# Shaping a nanobody against an ArsR/SmtB regulator

The target is a Bacteroidota transcription factor of the ArsR/SmtB metalloregulator family. The site is a mostly helical surface that mixes hydrophobic side chains with lysines and aspartates.

Target sequence: MAKKSSGNLAEGRKILRALNHKLRLKLIKYIDKNKGTFVKKMYKDLKLEQSVTSQHLRILREAGIVTTQREGKNIRYFIDYDRVKFIIKRVDDFLD

Starting nanobody (VHH): QVQLVESGGGSVQAGGSLRLSCAASGQISRGLTIGWFRQAPGKEREGVAALYRFVGNTYYADSVKGRFTVSLDNAKNTVYLQMNSLKPEDTALYYCAAVNSFGIDAFDPRAYDYWGQGTQVTVSA

Predicted complex (target, then binder):
């Protein structure tokens, strides 16, 4: 029987910490609503400072919640729905 | 296994309001999506509104934007569809549907695993 490694638990805690912030949830909602978007559009529309927005997006990206694609000079941010779905499923099963 | 029970349907005159309820029970995921669909006689079932529980985002068909509002009562696991400024064209059998996932095409009925029995809404001229 395969045993869950401590790496899986640590990754799960990292993701949960990344989601435990109101501004990061606001960014996730915005990216989802727009089906992918650019940093400038995010901070302009949400009335946030550029540096704050970039810092929080980095946290989301490092947790694997968002991914990026280069489009010319710009970088478009997307929700990684498969990763988030998988983690929610694991959280639902574990905390049941 | 998710069970859905709709209520709140009825008859109103054009310009009136109704609030539909969809009570969800069973194995409810934190990632649950609830969608409202409707089907008028002789027409195909169409998506009306949806709510992604996880992020709280809501979505509306163009024909109902500004008139319908979907909301969630987490404590009761109940999703509401507030329908204002009703028109005869809104007459239909309304269904709630659910799937334990989000990021799906909210208006594609094939994306939903669980369905209610439907509640009739009739809007007279």
């Amino acid at each position: 029987m395969a045993k869950k490694s401590s790496g899986n638990l640590a990754e799960g805690r990292k993701i949960l910490r990344a989601l435990n912030h109101k501004l990061r949830l606001k960014l996730i909602k915005y990216i989802d609503k727009n089906k992918g978007t650019f940093v400038k559009k995010m901070y302009k529309d949400l009335k946030l400072e550029q540096s704050v927005t970039s810092q929080h997006l980095r946290i989301l990206r490092e947790a694997g919640i968002v991914t990026t694609q280069r489009e010319g000079k710009n970088i478009r941010y997307f929700i990684d729905y498969d990763r988030v779905k998988f983690i929610i499923k694991r959280v639902d099963d574990f905390l049941d | 296994q998710v069970q859905l029970v709709e209520s709140g349907g009825g008859s109103v005159q054009a310009g009136g309001s109704l609030r539909l309820s969809c009570a969800a029970s069973g194995q409810i995921s934190r990632g649950l999506t609830i969608g409202w669909f409707r089907q008028a006689p002789g027409k195909e079932r169409e998506g009306v509104a949806a709510l992604y529980r996880f992020v709280g985002n809501t979505y509306y068909a163009d024909s109902v934007k500004g008139r319908f509002t979907v909301s969630l009562d987490n404590a009761k696991n109940t999703v509401y569809l507030q329908m204002n400024s009703l028109k005869p064209e809104d007459t239909a059998l309304y269904y709630c549907a659910a799937v334990n996932s989000f990021g799906i095409d909210a208006f594609d009925p094939r994306a939903y695993d669980y369905w209610g029995q439907g509640t009739q809404v009739t809007v007279s001229a």

Residues are numbered sequentially along each chain, not by an antibody scheme. All structures here, and every gain, loss or tie, are computed rather than measured. Each mutant is made from the running best, initially the starting nanobody, and its substitutions carry forward only if it improves on that design.

## CDR2 and its neighboring loops

Binder Y52, in CDR2, rests against target D32. Which is predicted to bind more strongly, Y52W or the starting design?

Result: The mutant appears stronger in the prediction and becomes the running best. W52 keeps the contact with target D32 and adds Y81, probably because its larger ring system can span both.

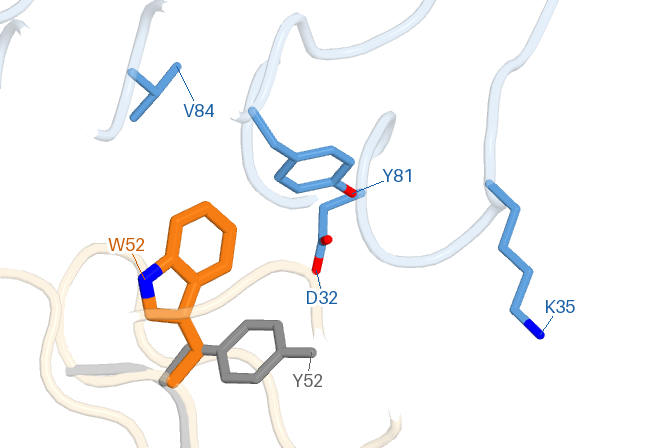
Y52W, with the old side chain in gray, the new one in orange, and target D32, K35, Y81 and V84 in blue. Dashes in these pictures mark polar contacts in a single prediction; some don't hold up in repeat predictions, and the text doesn't count them.

Binder S29, in CDR1, hydrogen-bonds to target D92, while S101, in CDR3, grazes target K85. In which direction does S29T+S101I shift affinity?

Result: Sharply downward, by prediction. No reliable binding arrangement emerges. Both new side chains branch near the backbone and may crowd their surroundings, but their effects cannot be separated.

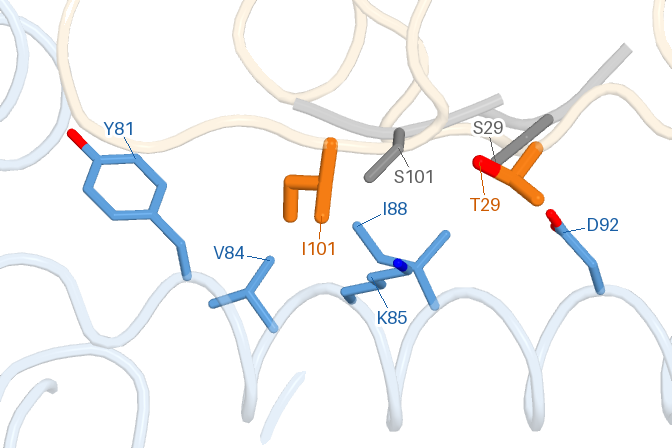
S29T+S101I, with target Y81, K85, I88 and D92.

In CDR2, W52 lies against target D32 and Y81, and binder Y59 hydrogen-bonds to the same aspartate. Does W52L+Y59K help or hurt?

Result: It hurts predicted binding badly, leaving the nanobody's placement uncertain. Lysine might seem a natural partner for aspartate, but its charge apparently cannot make up for removing both aromatic side chains.

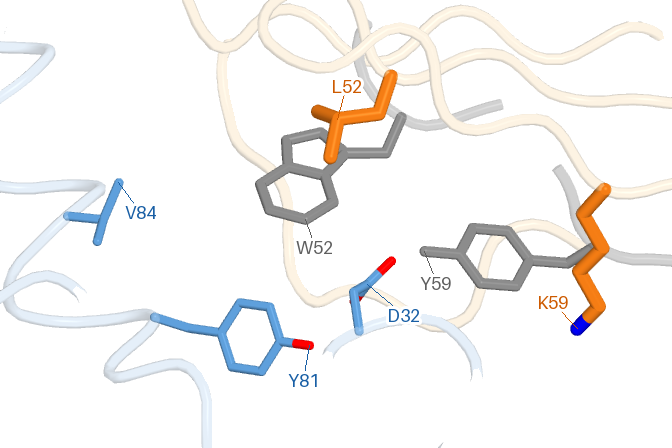
W52L+Y59K, with target D32, Y81 and V84.

Binder F54, also in CDR2, sits on hydrophobic target residues L19, V84 and I88, while Y59 bonds to target D32. How does F54Y+Y59D rank against the running best?

Result: The running best is predicted to bind far more strongly. The mutant has no dependable modelled complex. An aspartate could repel target D32, and a hydroxyl could be costly to bury at position 54.

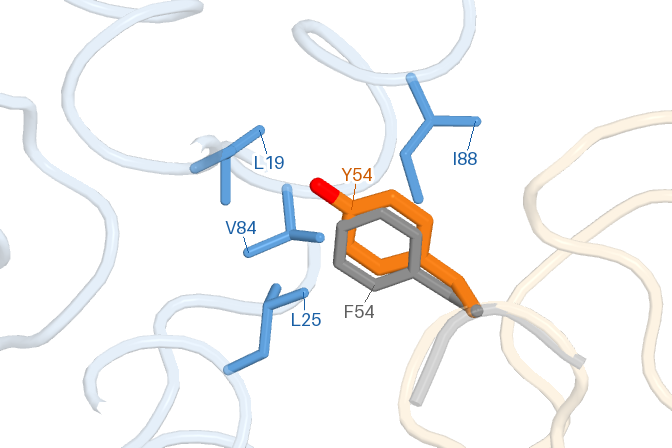
F54Y laid onto the earlier design's pose, with target L19, L25, V84 and I88.

CDR2 residue V55 leans on target K29, and binder S101 lightly touches target K85. Which way does V55T+S101K move affinity?

Result: Downward; predicted affinity drops. T55 only brushes target I28, K29 and D32, and K101 finds no lasting partner. Binder N57 gains contact with target K33, but binder F102 loses a backbone hydrogen bond to K85. Looser packing or repulsion between lysines may be responsible.

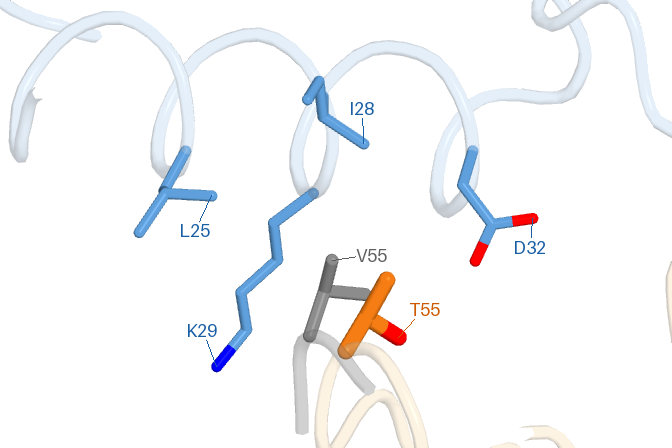
V55T, with target L25, I28, K29 and D32.

## Glycines and polar contacts across the loops

G103, in CDR3, makes only glancing contact with target Y81. Does G103W help or hurt?

Result: It hurts greatly in the prediction, and no convincing complex forms. There may be too little room for tryptophan, or the loop may need glycine's backbone freedom.

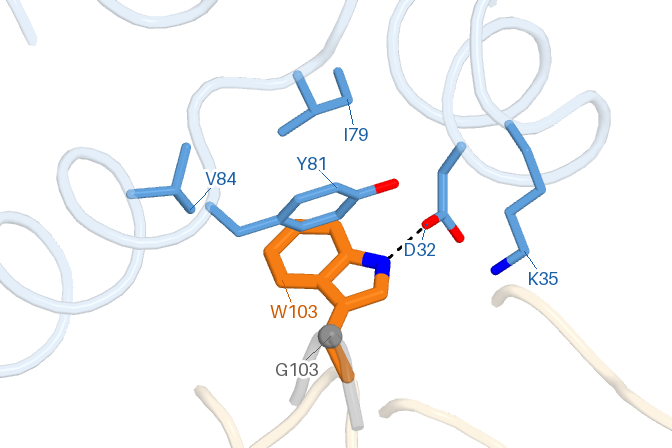
G103W, with target D32, K35, I79, Y81 and V84.

G31, in CDR1, skims target I88, and the backbone of T58, in CDR2, hydrogen-bonds to target K33. Which binds more strongly, G31D+T58A or the running best?

Result: The running best, by a wide computed margin. The mutant cannot be placed reliably. Alanine can still make backbone bonds, so a charge beside hydrophobic I88 is a plausible cause, though neither substitution is tested alone.

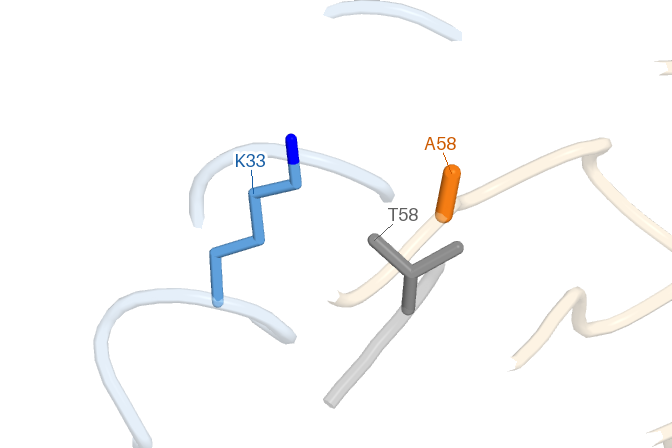
T58A, with target K33.

Binder Y59 offers a hydrogen bond to target D32. In which direction does Y59L alone shift affinity?

Result: Steeply downward in the prediction, with no trustworthy binding geometry. This isolates position 59 and suggests that hydrophobic bulk cannot replace tyrosine's ring and hydroxyl.

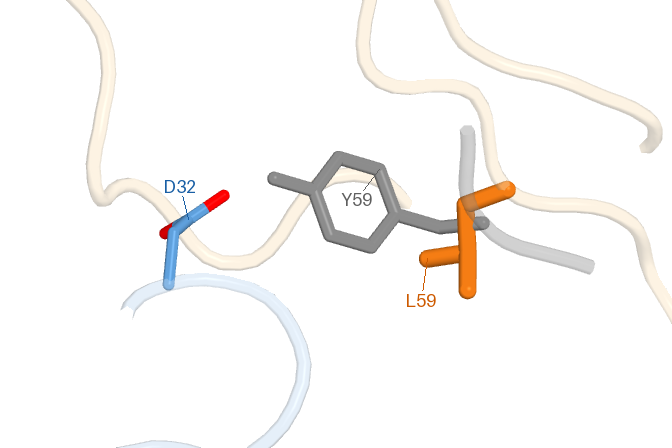
Y59L, with target D32.

In CDR1, S29 and the backbone of R30 hydrogen-bond to target D92. R30 also forms salt bridges with target D92 and D96 and lies against V91 and L95. Does S29L+R30I help or hurt?

Result: It hurts predicted binding severely, and the complex is poorly defined. The likely reason is that nonpolar side chains cannot satisfy the target's aspartates.

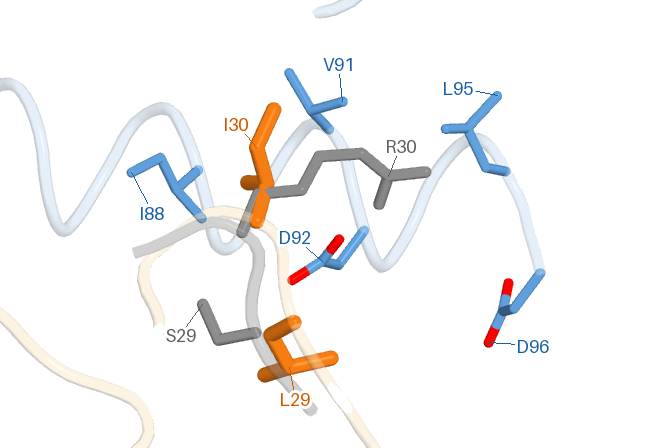
S29L+R30I, with target I88, V91, D92, L95 and D96.

Binder Y59 bonds to target D32, and binder G103 just reaches target Y81. How does Y59F+G103A rank against the running best?

Result: The running best is expected to bind much more strongly. Removing a hydroxyl and adding a methyl leaves no well-supported arrangement. Losing the bond to D32 would fit every mutant at position 59, although G103A may contribute.

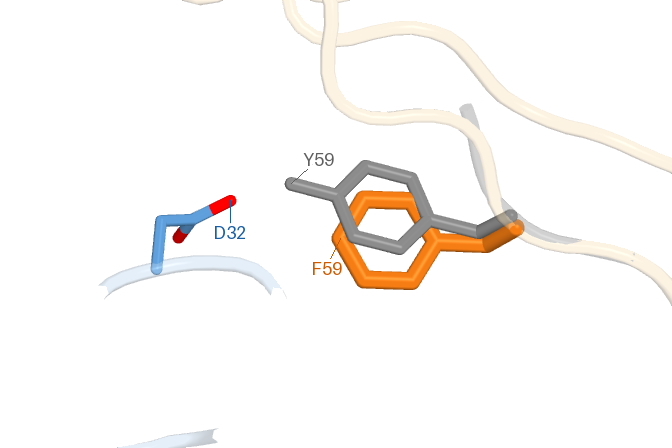
Y59F laid onto the earlier design's pose, with target D32.

## The hydrophobic patch and CDR3

Binder F54 covers target L19, V84 and I88, and its neighbor V55 meets target K29. Which way does F54M+V55Q move affinity?

Result: Far downward, by prediction, with no clear placement on the target. Two more flexible side chains, one of them polar, may fit this surface less snugly.

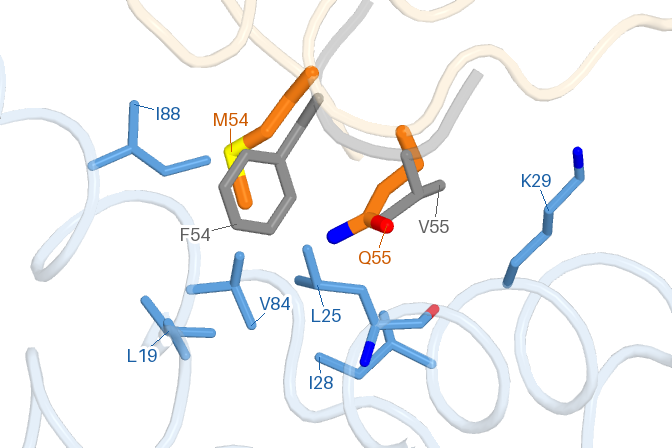
F54M+V55Q laid onto the earlier design's pose, with target L19, K29, V84 and I88.

In CDR3, N100 has no stable target contact, whereas F102 presses against target Y81, V84, K85 and I88 and bonds to K85 through its backbone. Does N100E+F102V help or hurt?

Result: It helps predicted binding, and both substitutions join W52 in the running best. E100 rests against target K85, while V102 makes no lasting contact. Binder W52 gains target V84, F54 gains target I28, and S101 settles against K85. Glutamate may suit the lysine's charge, and a smaller residue 102 may let CDR2 sit closer, but neither can be credited alone.

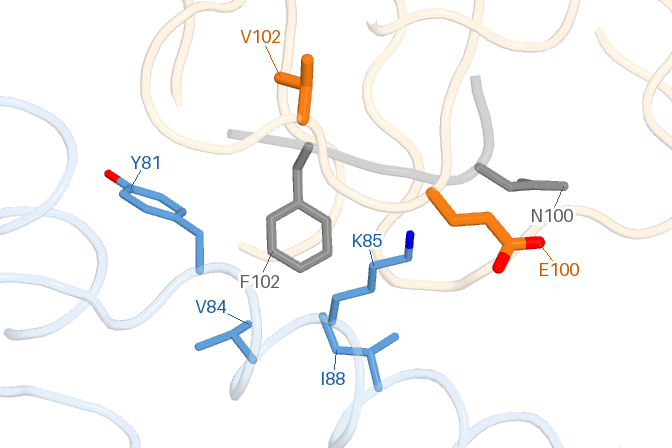
N100E+F102V, with target Y81, V84, K85 and I88.

Neither R53, in CDR2, nor A106, in CDR3, consistently touches the target. Which binds more strongly, R53K+A106V or the running best?

Result: Neither; their predicted binding looks equivalent, so the running best stays. Binder V55 gains a backbone hydrogen bond to target K29, but both new side chains remain unengaged, which probably explains the tie.

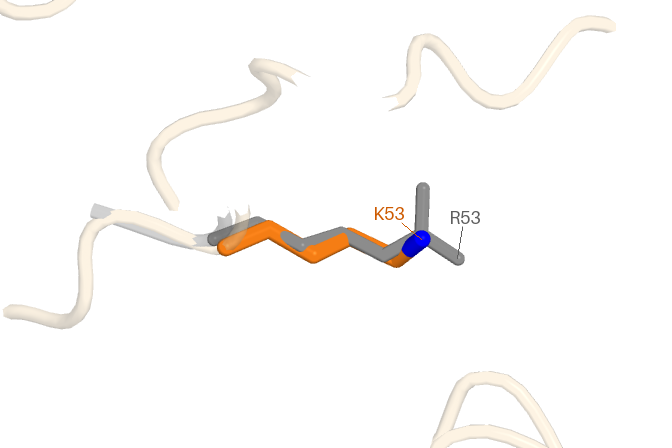
R53K, with no target residue close enough to be drawn.

## CDR1 and the charged residues of CDR3

Binder R30 forms salt bridges with target D92 and D96, bonds to D92 through its backbone, and touches L95. In which direction does R30K shift affinity?

Result: Downward; predicted affinity falls a long way. K30 merely grazes target I88, and binder S29 loses its bond to D92. New hydrogen bonds from binder V55 and S101 to target K29 and Y81, respectively, do not compensate. Positive charge alone seems insufficient without arginine's reach and broad hydrogen-bonding tip.

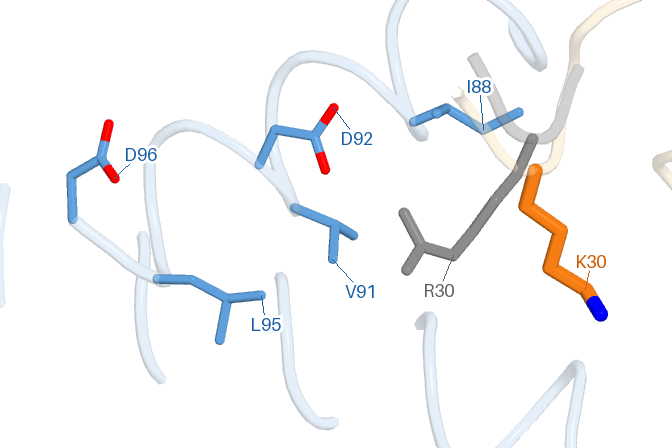
R30K, with target I88, V91, D92, L95 and D96.

CDR3 residues D105 and D108 have no persistent partners on the target. Does D105G+D108R help or hurt?

Result: It hurts predicted binding. Neither new residue engages the target, yet binder S29 and R30 lose their hydrogen bonds to target D92, and R30 leaves L95. The effect may be indirect; local contacts do not explain it.

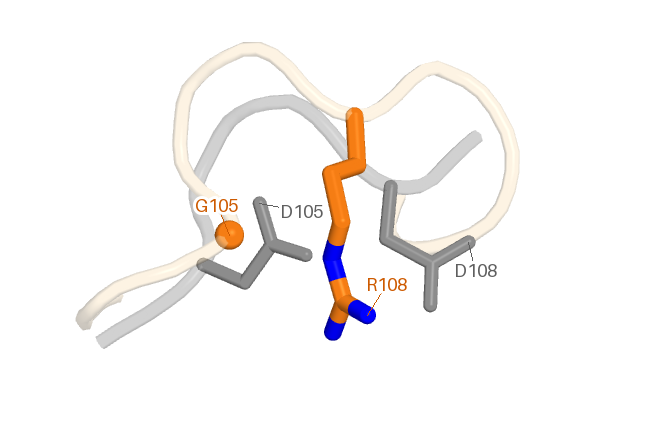
D105G+D108R, with no target residue near enough to be drawn.

Binder S29 hydrogen-bonds to target D92. How does S29H rank against the running best?

Result: The running best is predicted to bind more strongly. H29 keeps the bond and adds contact with target K89, while binder V55 and N57 gain contacts with target K29 and K33. However, binder R30 loses its backbone bond to D92, its contact with L95 and its salt bridge with D96. The bulkier histidine probably dislodges its neighbor.

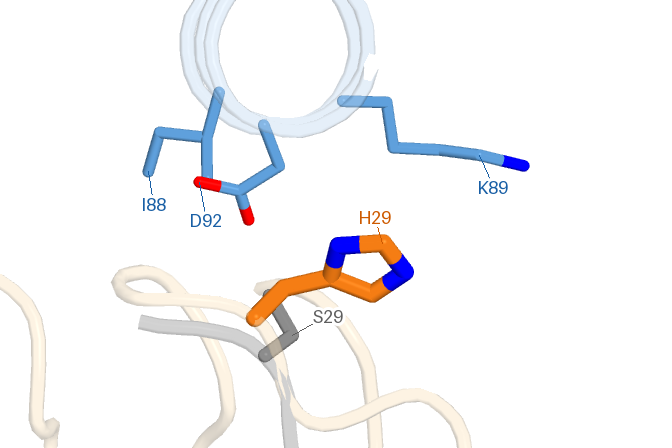
S29H, with target I88, K89 and D92.

## CDR2 and CDR3 along the helices

N57, in CDR2, lies against target K29 and hydrogen-bonds to its backbone and to D32. Binder G103 brushes target Y81. Does N57I+G103E help or hurt?

Result: It hurts predicted binding greatly, and the nanobody shifts. I57 meets target I28 and K29 without the hydrogen bonds, and E103 touches target Y81 but lies near the like-charged D82. Binder W52, F54 and V55 find new hydrophobic partners, but W52 leaves target Y81 and V84, and R30 loses target D96. Lost polar bonds and repulsion may both contribute.

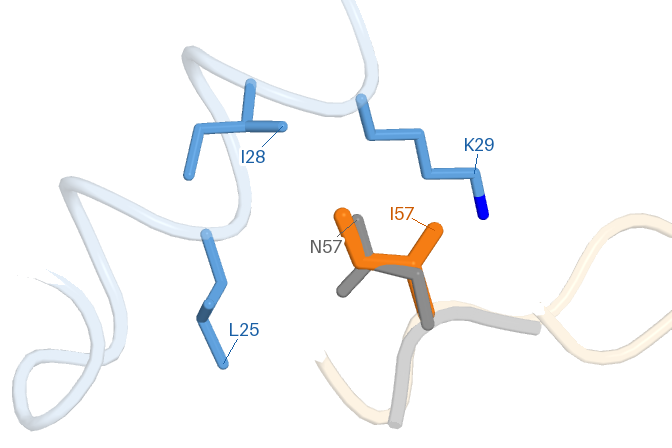
N57I, with the old binder laid onto the new pose and target L25, I28 and K29.

Binder F54 now sits against target I28, V84 and I88, while D105 has no regular target contact. Which way does F54L+D105G move affinity?

Result: Upward; predicted affinity rises, and both substitutions are kept. L54 rests on target L25, and binder W52 gains target I28. Binder S29 and R30 release target D92, with R30 instead hydrogen-bonding to target N20 and the backbone of L19. A smaller residue 54 or a more flexible CDR3 may permit this rearrangement. D105G also appears in a losing pair, and neither substitution is isolated.

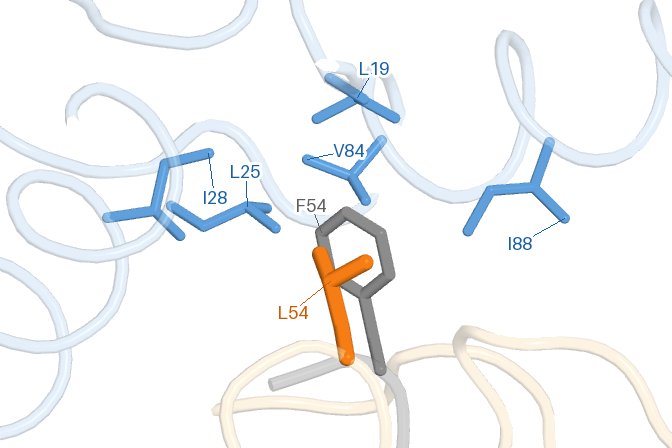
F54L, with target L19, L25, I28, V84 and I88.

## The whole interface

The overall best is Y52W+F54L+N100E+F102V+D105G. It ranks far above the starting design, and its interface is predicted with confidence.

Final sequence: QVQLVESGGGSVQAGGSLRLSCAASGQISRGLTIGWFRQAPGKEREGVAALWRLVGNTYYADSVKGRFTVSLDNAKNTVYLQMNSLKPEDTALYYCAAVESVGIGAFDPRAYDYWGQGTQVTVSA

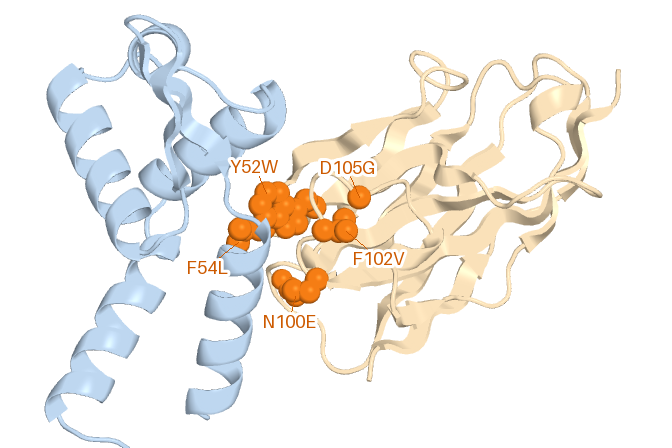
The final complex, with the target in pale blue, the binder in pale orange, and side chains that differ from the start as orange spheres.

The predictions favor an interface carried mainly by CDR2. Tryptophan at binder position 52 spans target I28, D32 and Y81, while aliphatic L54 and V55 together cover target L25, I28 and K29. Beside them, binder N57 and Y59 supply hydrogen bonds to target D32.

In CDR1, the predictions favor arginine at 30, although its partners change from the target's aspartates to L19, N20 and I88. In CDR3, they favor glutamate at 100 paired with valine at 102, with E100 and a small S101 meeting target K85.

They disfavor removing the hydrogen-bonding groups at binder positions 57 and 59, replacing R30 even with lysine, enlarging S29, and adding bulk or charge at G31 or G103. The evidence for positions 31, 57 and 101 comes only from paired substitutions, and that for 29 and 30 predates the rearrangement of CDR1's contacts.